# Swapping side chains between a nanobody and a STAS protein

A valine on one of the target's helices sits amid the binder's leucine and phenylalanine side chains, offering them a small, water-repelling surface. The target is the sulfate transporter/antisigma-factor antagonist STAS from Chrysiogenaceae, and the binder is a 119-residue nanobody. Every structure and outcome here is a computed view of the interface, not a laboratory measurement.

Target sequence: MSSPNQHSVETIDDVVVVTIGEDLNNPRSNMAFNDFLKEVYREHNPRKLLLSFEKVVFIDSSGIKEIILAHRHQQNVKGQLACAQLSTALLDLFKMVRLDKVFKIFPSRGEALEALREMP

Starting nanobody: QVQLVESGGGLVQAGGSLRLSCAASGSDSLLLLTGWYRQAPGKQRELVAAILLDLLKFYADSVKGRFTISRDNAKNTVYLQMNSLKPGDTAVYYCNLFTVLYGEEDNYWGQGTQVTVSS

Predicted structure:
């Protein structure tokens, strides 16, 4: 029986969408997310990457580091990254640490997908 | 539980330089956002510079090109190099640390260090 609520990946048009399936709030979950993203990079080589936070309630400092590293990866391949569906609390945390100045953040998946389609 | 100790303030003539240090002790957790705020008499405390982890740096417009924030993870210390100082930089400078562990947000302030820039 596979473990439910793990991370998932799907492709919608030219956008690779990763749904983060658990909180990023301890060493195990943060490592698992890092490992998952490495597989996404290898198998999908996304030029447009969307991270969905719809299932994320808590994120710690190390989890935030993983999100920043995903941003750097997309910059290194001259691609795009967006984040979507952050809870009010998580969005407030991102603003507190100034990540709203770094990431493209959208309230909904649909808005994020529309914005990413309009990019090169 | 976390203690922040600022040092490096003082009196300097306009055009001079100072280097502020903020040493963090008593923390096992990853420092998320660390930085410097300043407050002049009768004014609100304002952000001067911040460093997110050791990856991203942010500066107030008034100090860009003159101030540089840096971090030494081995010493758990954040530095603010202040060059080309102006009388308007006169203020008490406060070190600030923000972190999140297990969903708990922690925000710590240092005692402040005075910087005085004379003409």
């Amino acid at each position: 029986m596979s473990s439910p609520n793990q991370h998932s990946v799907e492709t919608i048009d030219d956008v690779v969408v990763v749904t983060i399936g658990e909180d990023l709030n301890n060493p195990r979950s943060n490592m698992a997310f890092n490992d998952f993203l490495k597989e996404v990079y290898r198998e999908h080589n996304p030029r447009k990457l969307l991270l969905s936070f719809e299932k994320v309630v808590f994120i710690d400092s190390s989890g935030i580091k993983e999100i920043i590293l995903a941003h750097r990866h997309q910059q290194n391949v001259k691609g795009q990254l967006a984040c979507a569906q952050l809870s009010t609390a998580l969005l407030d945390l991102f603003k507190m640490v100034r990540l709203d100045k770094v990431f493209k953040i959208f309230p909904s998946r649909g808005e994020a997908l529309e914005a990413l389609r309009e990019m090169p | 539980q976390v203690q922040l100790v600022e040092s490096g303030g003082g009196l300097v003539q306009a055009g001079g330089s100072l280097r502020l240090s903020c040493a963090a002790s008593g923390s096992d957790s990853l420092l998320l956002l660390t930085g410097w705020y300043r407050q002049a008499p009768g004014k609100q405390r304002e952000l001067v510079a911040a460093i997110l982890l050791d990856l991203l740096k942010f500066y107030a417009d008034s100090v860009k090109g003159r101030f540089t924030i840096s971090r030494d993870n081995a010493k758990n210390t954040v530095y603010l190099q202040m060059n080309s100082l102006k009388p308007g930089d006169t203020a008490v400078y406060y070190c600030n640390l923000f972190t999140v562990l297990y969903g708990e947000e922690d925000n710590y302030w240092g005692q402040g260090t005075q910087v005085t820039v004379s003409s």

Numbering runs sequentially along each chain rather than following an antibody scheme. The nanobody uses all three binding loops. CDR1 lies against target S61, S62, I64 and V97. CDR2 covers target K65, I68, R98, L99 and V102, while CDR3 meets target D60, S61, L93, M96 and V97.

Every swap is in the binder. Each variant is built from and compared with the working design, meaning the best design so far.

## L to V at position 32, G to L at position 103

According to the prediction, this variant binds far worse than the working design. Binder L32 nestles against target S61, I64 and V97, whereas G103 has no lasting contact. The variant cannot be placed reliably on the target. Valine may be too short to fill the leucine's space, though either swap could be responsible.

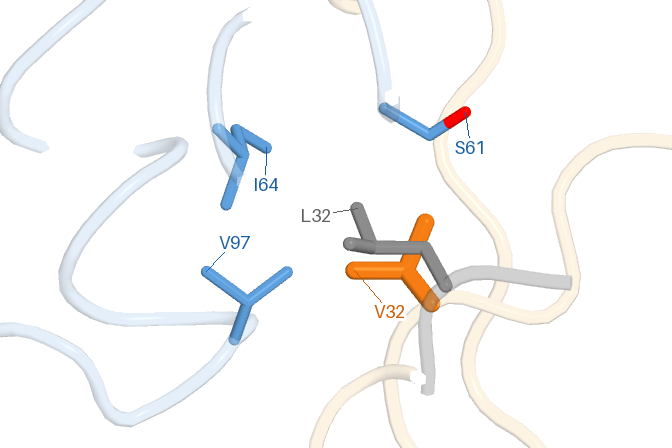
L to V at position 32, with the old side chain gray, the new one orange, and target S61, I64 and V97 blue. Each close-up shows one of several predicted models, with close polar atoms joined by dashes; the text goes by what most predictions agree on, which may be fewer bonds.

## L to I at position 33, L to T at position 53

This pair is classed as strongly reducing predicted affinity. Binder L33 rests on target V97 and binder L53 on target K65, but the variant has no dependable binding position. Both replacements branch right beside the backbone, which may limit their reach or disturb the loops.

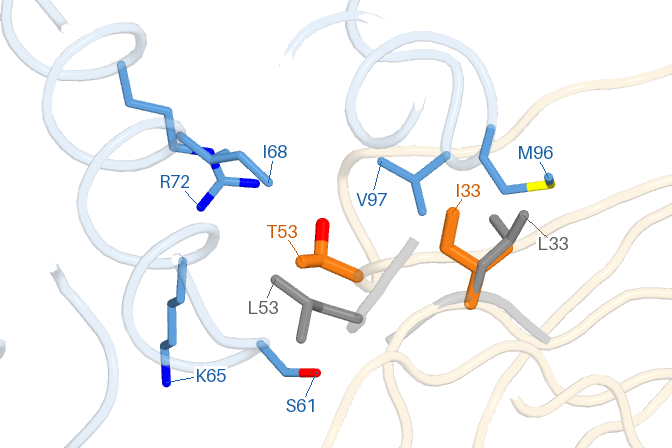
The swaps at positions 33 and 53, overlaid on the earlier pose near target K65 and V97.

## L to G at position 30, F to T at position 58

Bearing these swaps, the binder is expected to bind much less strongly. They remove the leucine beside target S61 and S62 and the aromatic ring against target R98 and V102. No convincing arrangement of the complex emerges, and this variant cannot separate the two effects.

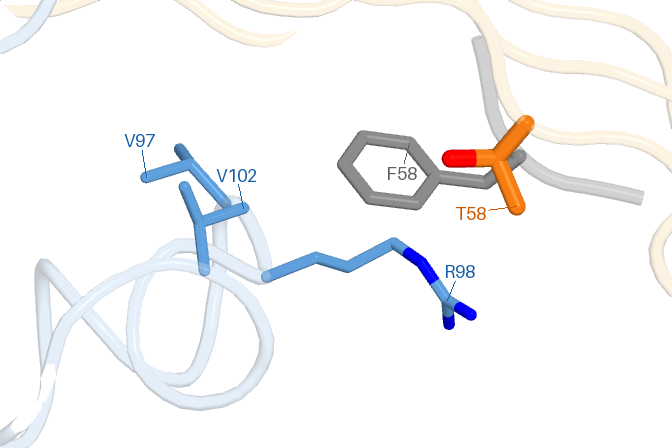
F to T at position 58, beside target V97, R98 and V102.

## L to T at position 55, Y to R at position 102

With the binder modified this way, its computed affinity falls steeply. Binder L55 leans on target I68, while binder Y102 has no consistent partner. The variant's placement is uncertain. A small, polar threonine may cover the isoleucine poorly, but the added charge could also matter.

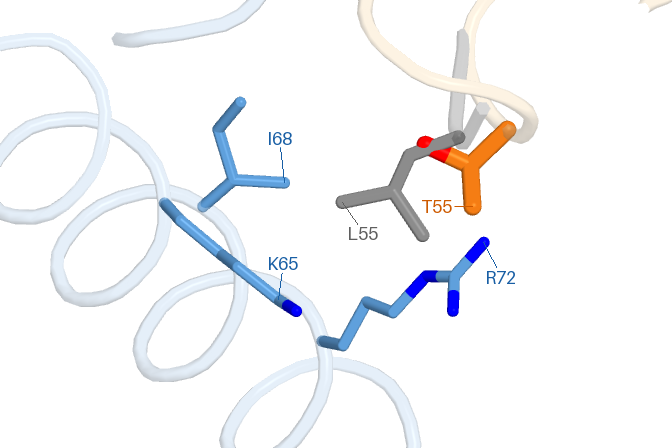
L to T at position 55, overlaid on the earlier pose near target K65, I68 and R72.

## L to H at position 30, L to S at position 52

Following these swaps, the modelled complex shows severely impaired binding and no trustworthy geometry. Beforehand, binder L30 touches target S61 and S62, and binder L52 meets target I68 and L99. Serine seems a poor match for those nonpolar neighbours, although the histidine may contribute.

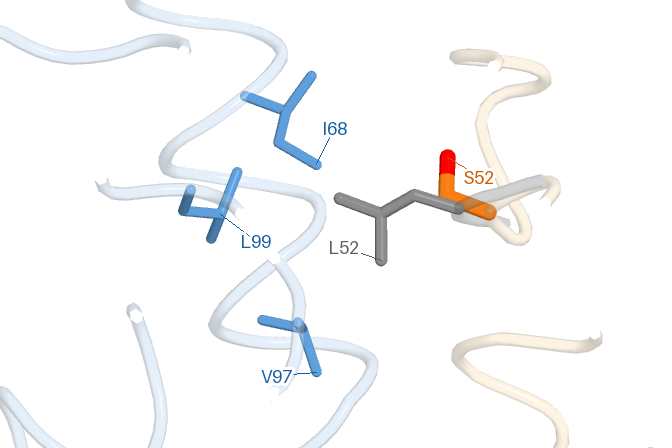
L to S at position 52, overlaid on the earlier pose near target I68, V97 and L99.

## L to S at position 32

With serine at position 32, predicted binding is greatly reduced. The leucine's fit against target S61, I64 and V97 gives way to an uncertain complex. Because this swap stands alone, it points directly to position 32, probably through the loss of nonpolar bulk.

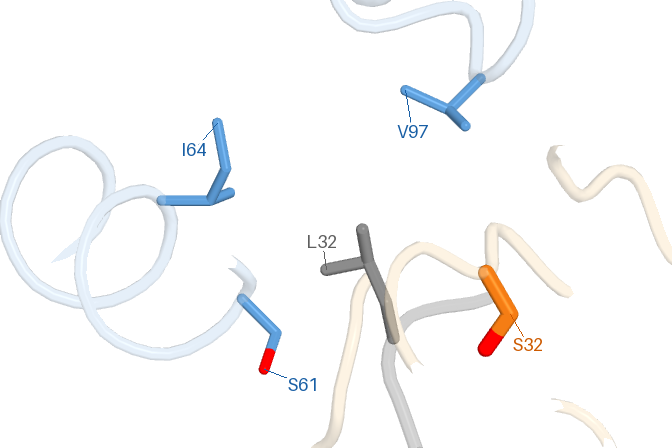
L to S at position 32, beside target S61, I64 and V97.

## Y to G at position 102, E to Q at position 105

The prediction has this variant binding better than the working design. Binder G102 grazes target D60, where the tyrosine had no steady contact. Binder Q105 brushes target L93, as the glutamate did, and now target M96 too. Such faint contacts do not explain the gain, though extra loop flexibility or the removal of a charge might. Both swaps are carried forward.

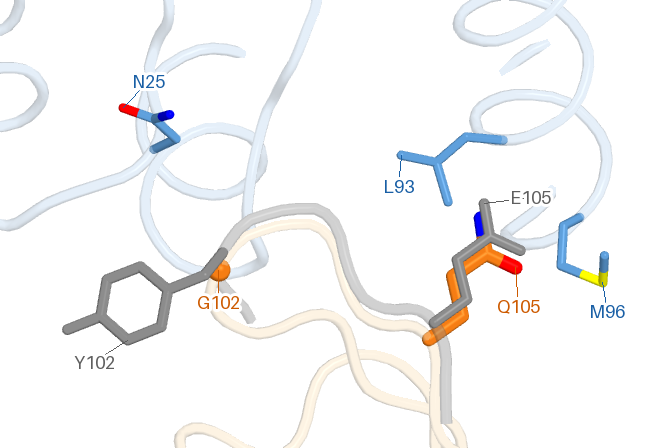
Y to G at position 102 and E to Q at position 105, with target N25, L93 and M96.

## L to Y at position 52, L to I at position 56

These swaps count as sharply affinity-reducing in the prediction. In the new working design, binder L52 contacts target I68 and L99, and binder L56 bridges target I68 and V102. The variant has no reliable fit. Tyrosine may crowd this patch, but its effect is entangled with the isoleucine's.

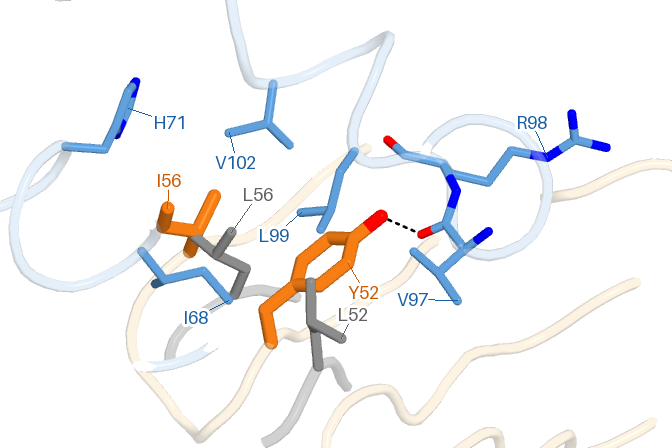
L to Y at position 52 and L to I at position 56, with target I68, L99 and V102.

## L to W at position 30, L to A at position 56

Carrying this pair, the binder is predicted to bind less strongly. Binder W30 only skims target K65, instead of resting on target S61 and S62. Binder A56 loses the leucine's hold on target I68 and V102. Either loss of packing could account for the decline.

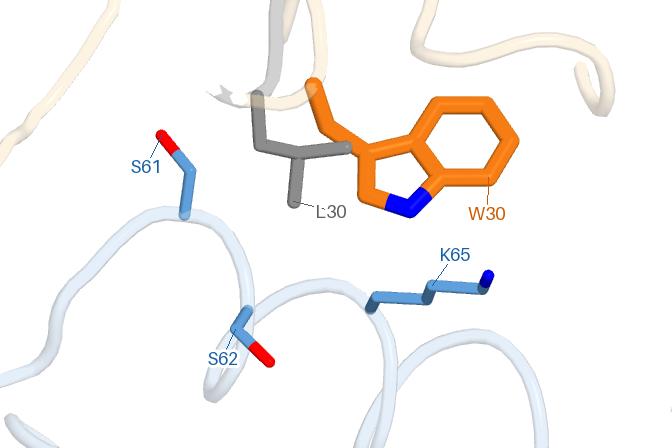
L to W at position 30, beside target S61, S62 and K65.

## L to F at position 52

Once phenylalanine takes position 52, modelled affinity drops sharply. Leucine fits against target I68 and L99, whereas the variant finds no credible placement. Both side chains are hydrophobic, so size and shape appear to matter here as well.

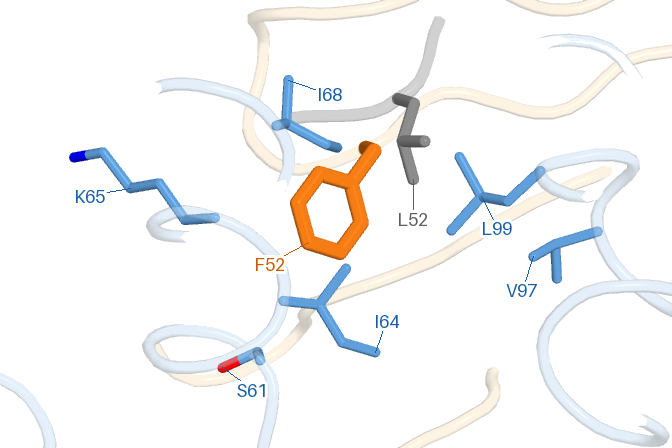
L to F at position 52, among target I64, I68, V97 and L99.

## L to G at position 52, L to K at position 55

After these swaps, the complex shows badly impaired binding in the prediction, and its arrangement is unresolved. Glycine removes the side chain facing target I68 and L99. Binder L55 lies along target I68, L69 and R72, so lysine would bring a positive charge near both nonpolar residues and an arginine. Either change could be costly.

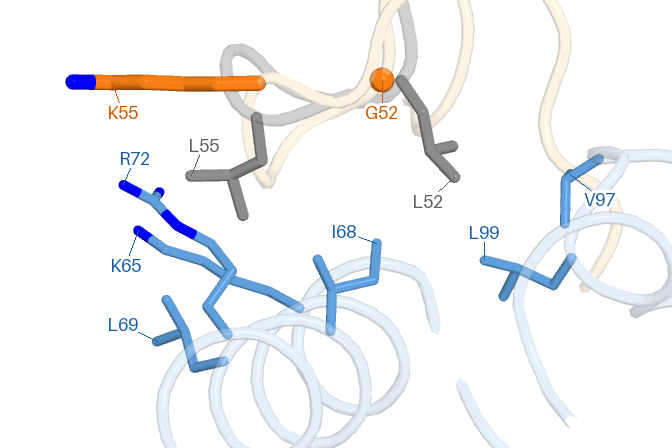
The swaps at positions 52 and 55, overlaid on the earlier pose near target I68, L69, R72 and L99.

## F to L at position 98

With leucine at position 98, binding is expected to be greatly reduced. Binder F98 spans target L93, M96 and V97, but leucine keeps only M96. Binder L55 gains target K65, yet binder L30 leaves target S62, binder V100 leaves target D60, and binder T99 loses its hydrogen bond to target S61. The smaller side chain seems to let the wider interface shift.

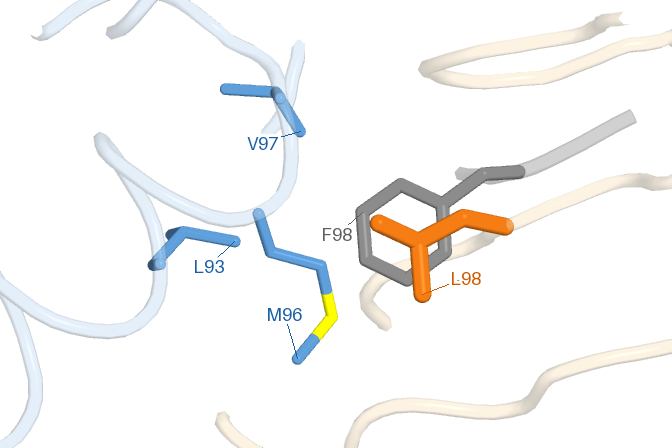
F to L at position 98, beside target L93, M96 and V97.

## L to F at position 30, L to V at position 53

According to the prediction, this variant binds about as well as the working design. Binder F30 retains target S61 and S62 and adds K65, which binder V53 still touches as the leucine did. The added contact brings no clear net benefit, and neither swap is kept.

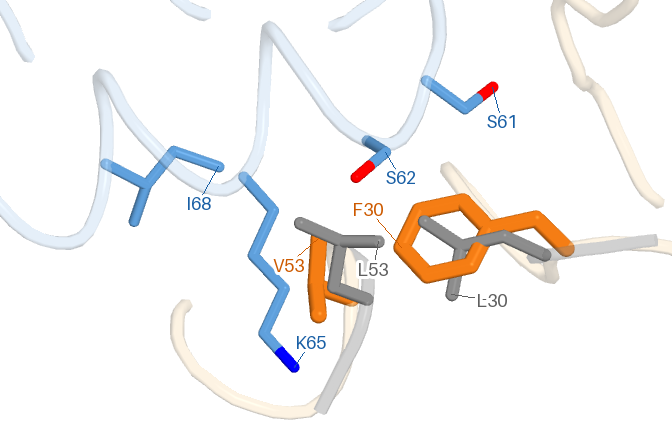
L to F at position 30 and L to V at position 53, with target S61, S62 and K65.

## L to K at position 32

Lysine at position 32 is classed as heavily reducing computed affinity, and the binder's location becomes unclear. Taking the leucine's place against target S61, I64 and V97 would probably bury a charge with nothing to balance it.

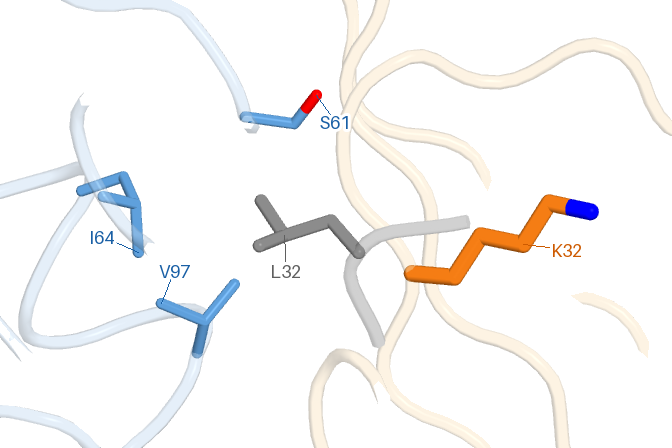
L to K at position 32, beside target S61, I64 and V97.

## L to V at position 33

Bearing valine at position 33, the binder is predicted to bind more weakly. Both side chains touch target V97, so the contacts alone do not explain the result. The shorter valine may simply fit less snugly.

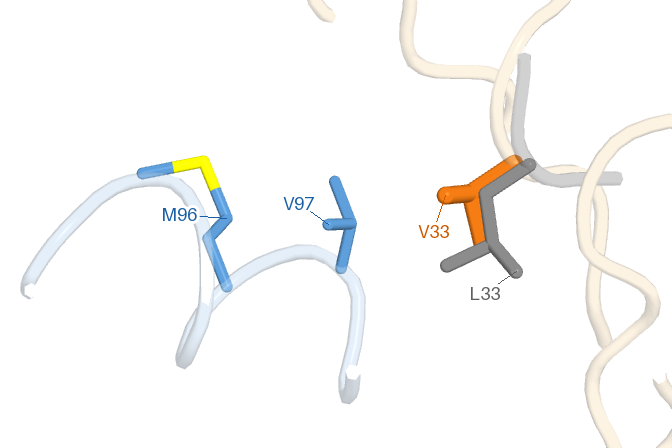
L to V at position 33, beside target M96 and V97.

## L to E at position 53, T to I at position 99

Through these swaps, the binder's predicted affinity falls. Binder E53 still lies against target K65, but no salt bridge appears. Binder I99 lacks the hydroxyl group of threonine, and the hydrogen bond to target S61 becomes a glancing touch. Binder L30 also loses target S61 and S62, suggesting a disturbance beyond the swapped positions.

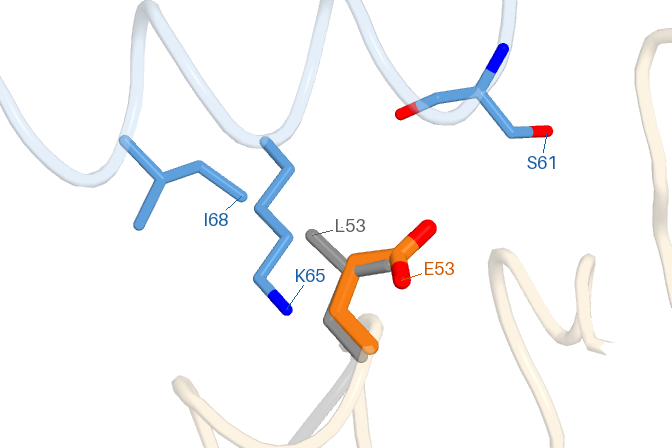
L to E at position 53, beside target S61, K65 and I68.

## L to G at position 30, K to I at position 57

Following this pair, the modelled complex shows improved binding. Binder G30 trades side-chain packing on target S61 and S62 for a backbone hydrogen bond to S61. Position 57 has no stable contact before or after. Binder L52 gains target V97 and binder L53 gains target I64, although binder T99 loses its hydrogen bond.

The loops may be settling differently, but neither swap can claim the credit alone. Both are carried forward. Since glycine is acceptable here, the earlier loss involving it more plausibly reflects the replacement of binder F58.

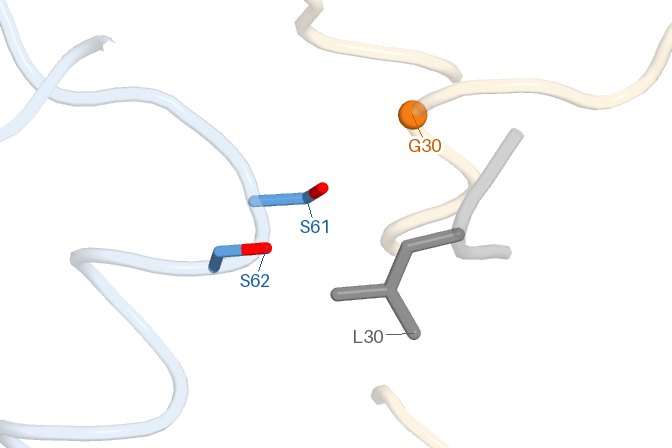
L to G at position 30, beside target S61 and S62.

## L to Q at position 33

With glutamine at position 33, predicted binding is enhanced. It preserves the contact with target V97 and adds a hydrogen bond to target R98. Glutamine combines a nonpolar stem with a polar tip, which probably lets it serve both neighbours as leucine and valine cannot. The swap joins the working design.

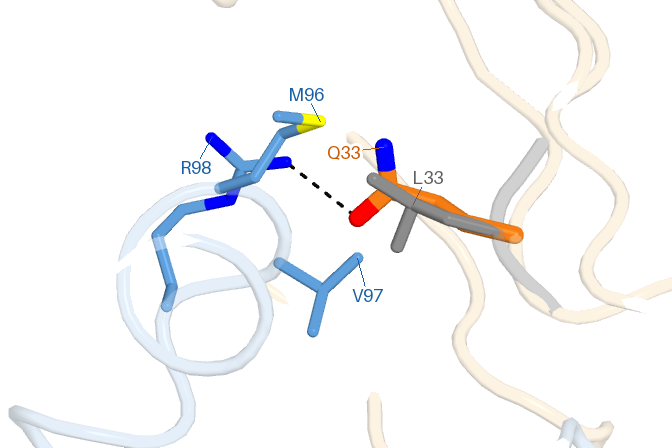
L to Q at position 33, beside target M96, V97 and R98.

## F to L at position 98, in the updated design

This time, the leucine variant is predicted to bind much like the working design. Again it keeps target M96 while giving up L93 and V97. The intervening swaps at positions 30, 33 and 57 may make the interface less dependent on the ring, a reminder that a swap's cost depends on its background. Binder F98 stays.

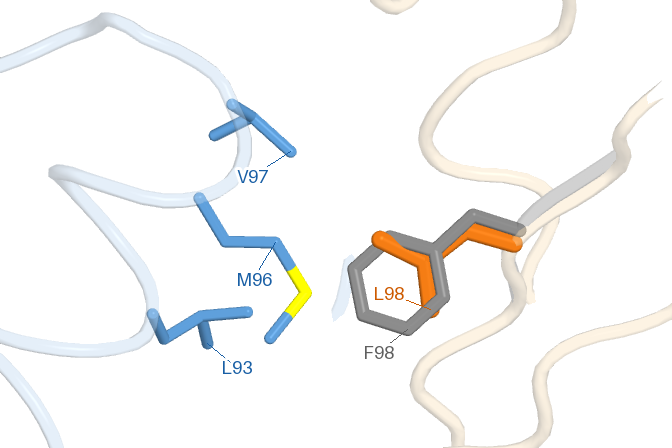
F to L at position 98, with target L93, M96 and V97.

## The resulting design

The best design carries L to G at position 30, L to Q at position 33, K to I at position 57, Y to G at position 102 and E to Q at position 105. It is predicted to bind far better than the starting nanobody, with a confidently modelled interface.

Final nanobody: QVQLVESGGGLVQAGGSLRLSCAASGSDSGLLQTGWYRQAPGKQRELVAAILLDLLIFYADSVKGRFTISRDNAKNTVYLQMNSLKPGDTAVYYCNLFTVLGGEQDNYWGQGTQVTVSS

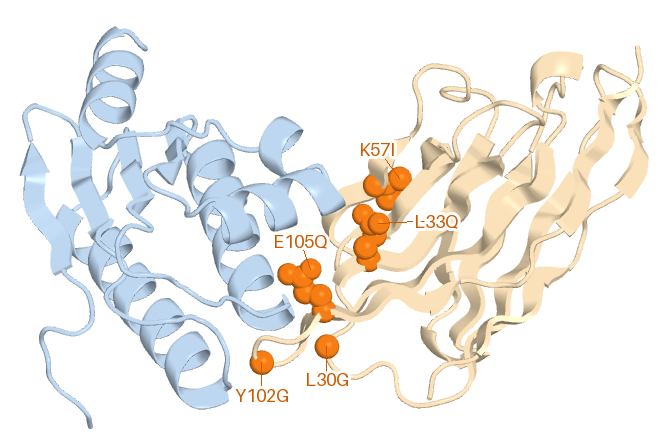
The whole final complex, with the target pale blue, the binder pale orange and side chains that differ from the start as orange spheres.

## What this target wants from a binder

The predictions favor a closely fitted hydrophobic core, with binder L32 against target I64 and V97, and binder L52 against target I68, V97 and L99. They disfavor serine or lysine at position 32 and an aromatic ring at position 52. Binder L53, L55, L56 and F58 extend this surface, although none is swapped in isolation. Phenylalanine is the safer choice at binder position 98, where leucine is tolerated in only one of the two backgrounds.

Around that core, the predictions favor hydrogen-bonding partners. Binder Q33 and framework Y37 bond to target R98, with framework L47 resting alongside, while a short, branched side chain at position 33 fares worse. The backbones of binder G30 and V100 engage target S61, and that of binder L55 engages target R72. Position 30 therefore appears to need no bulky side chain. Overall, the favored binder keeps its leucines on the nonpolar helical surface and places polar groups where the target can bond with them.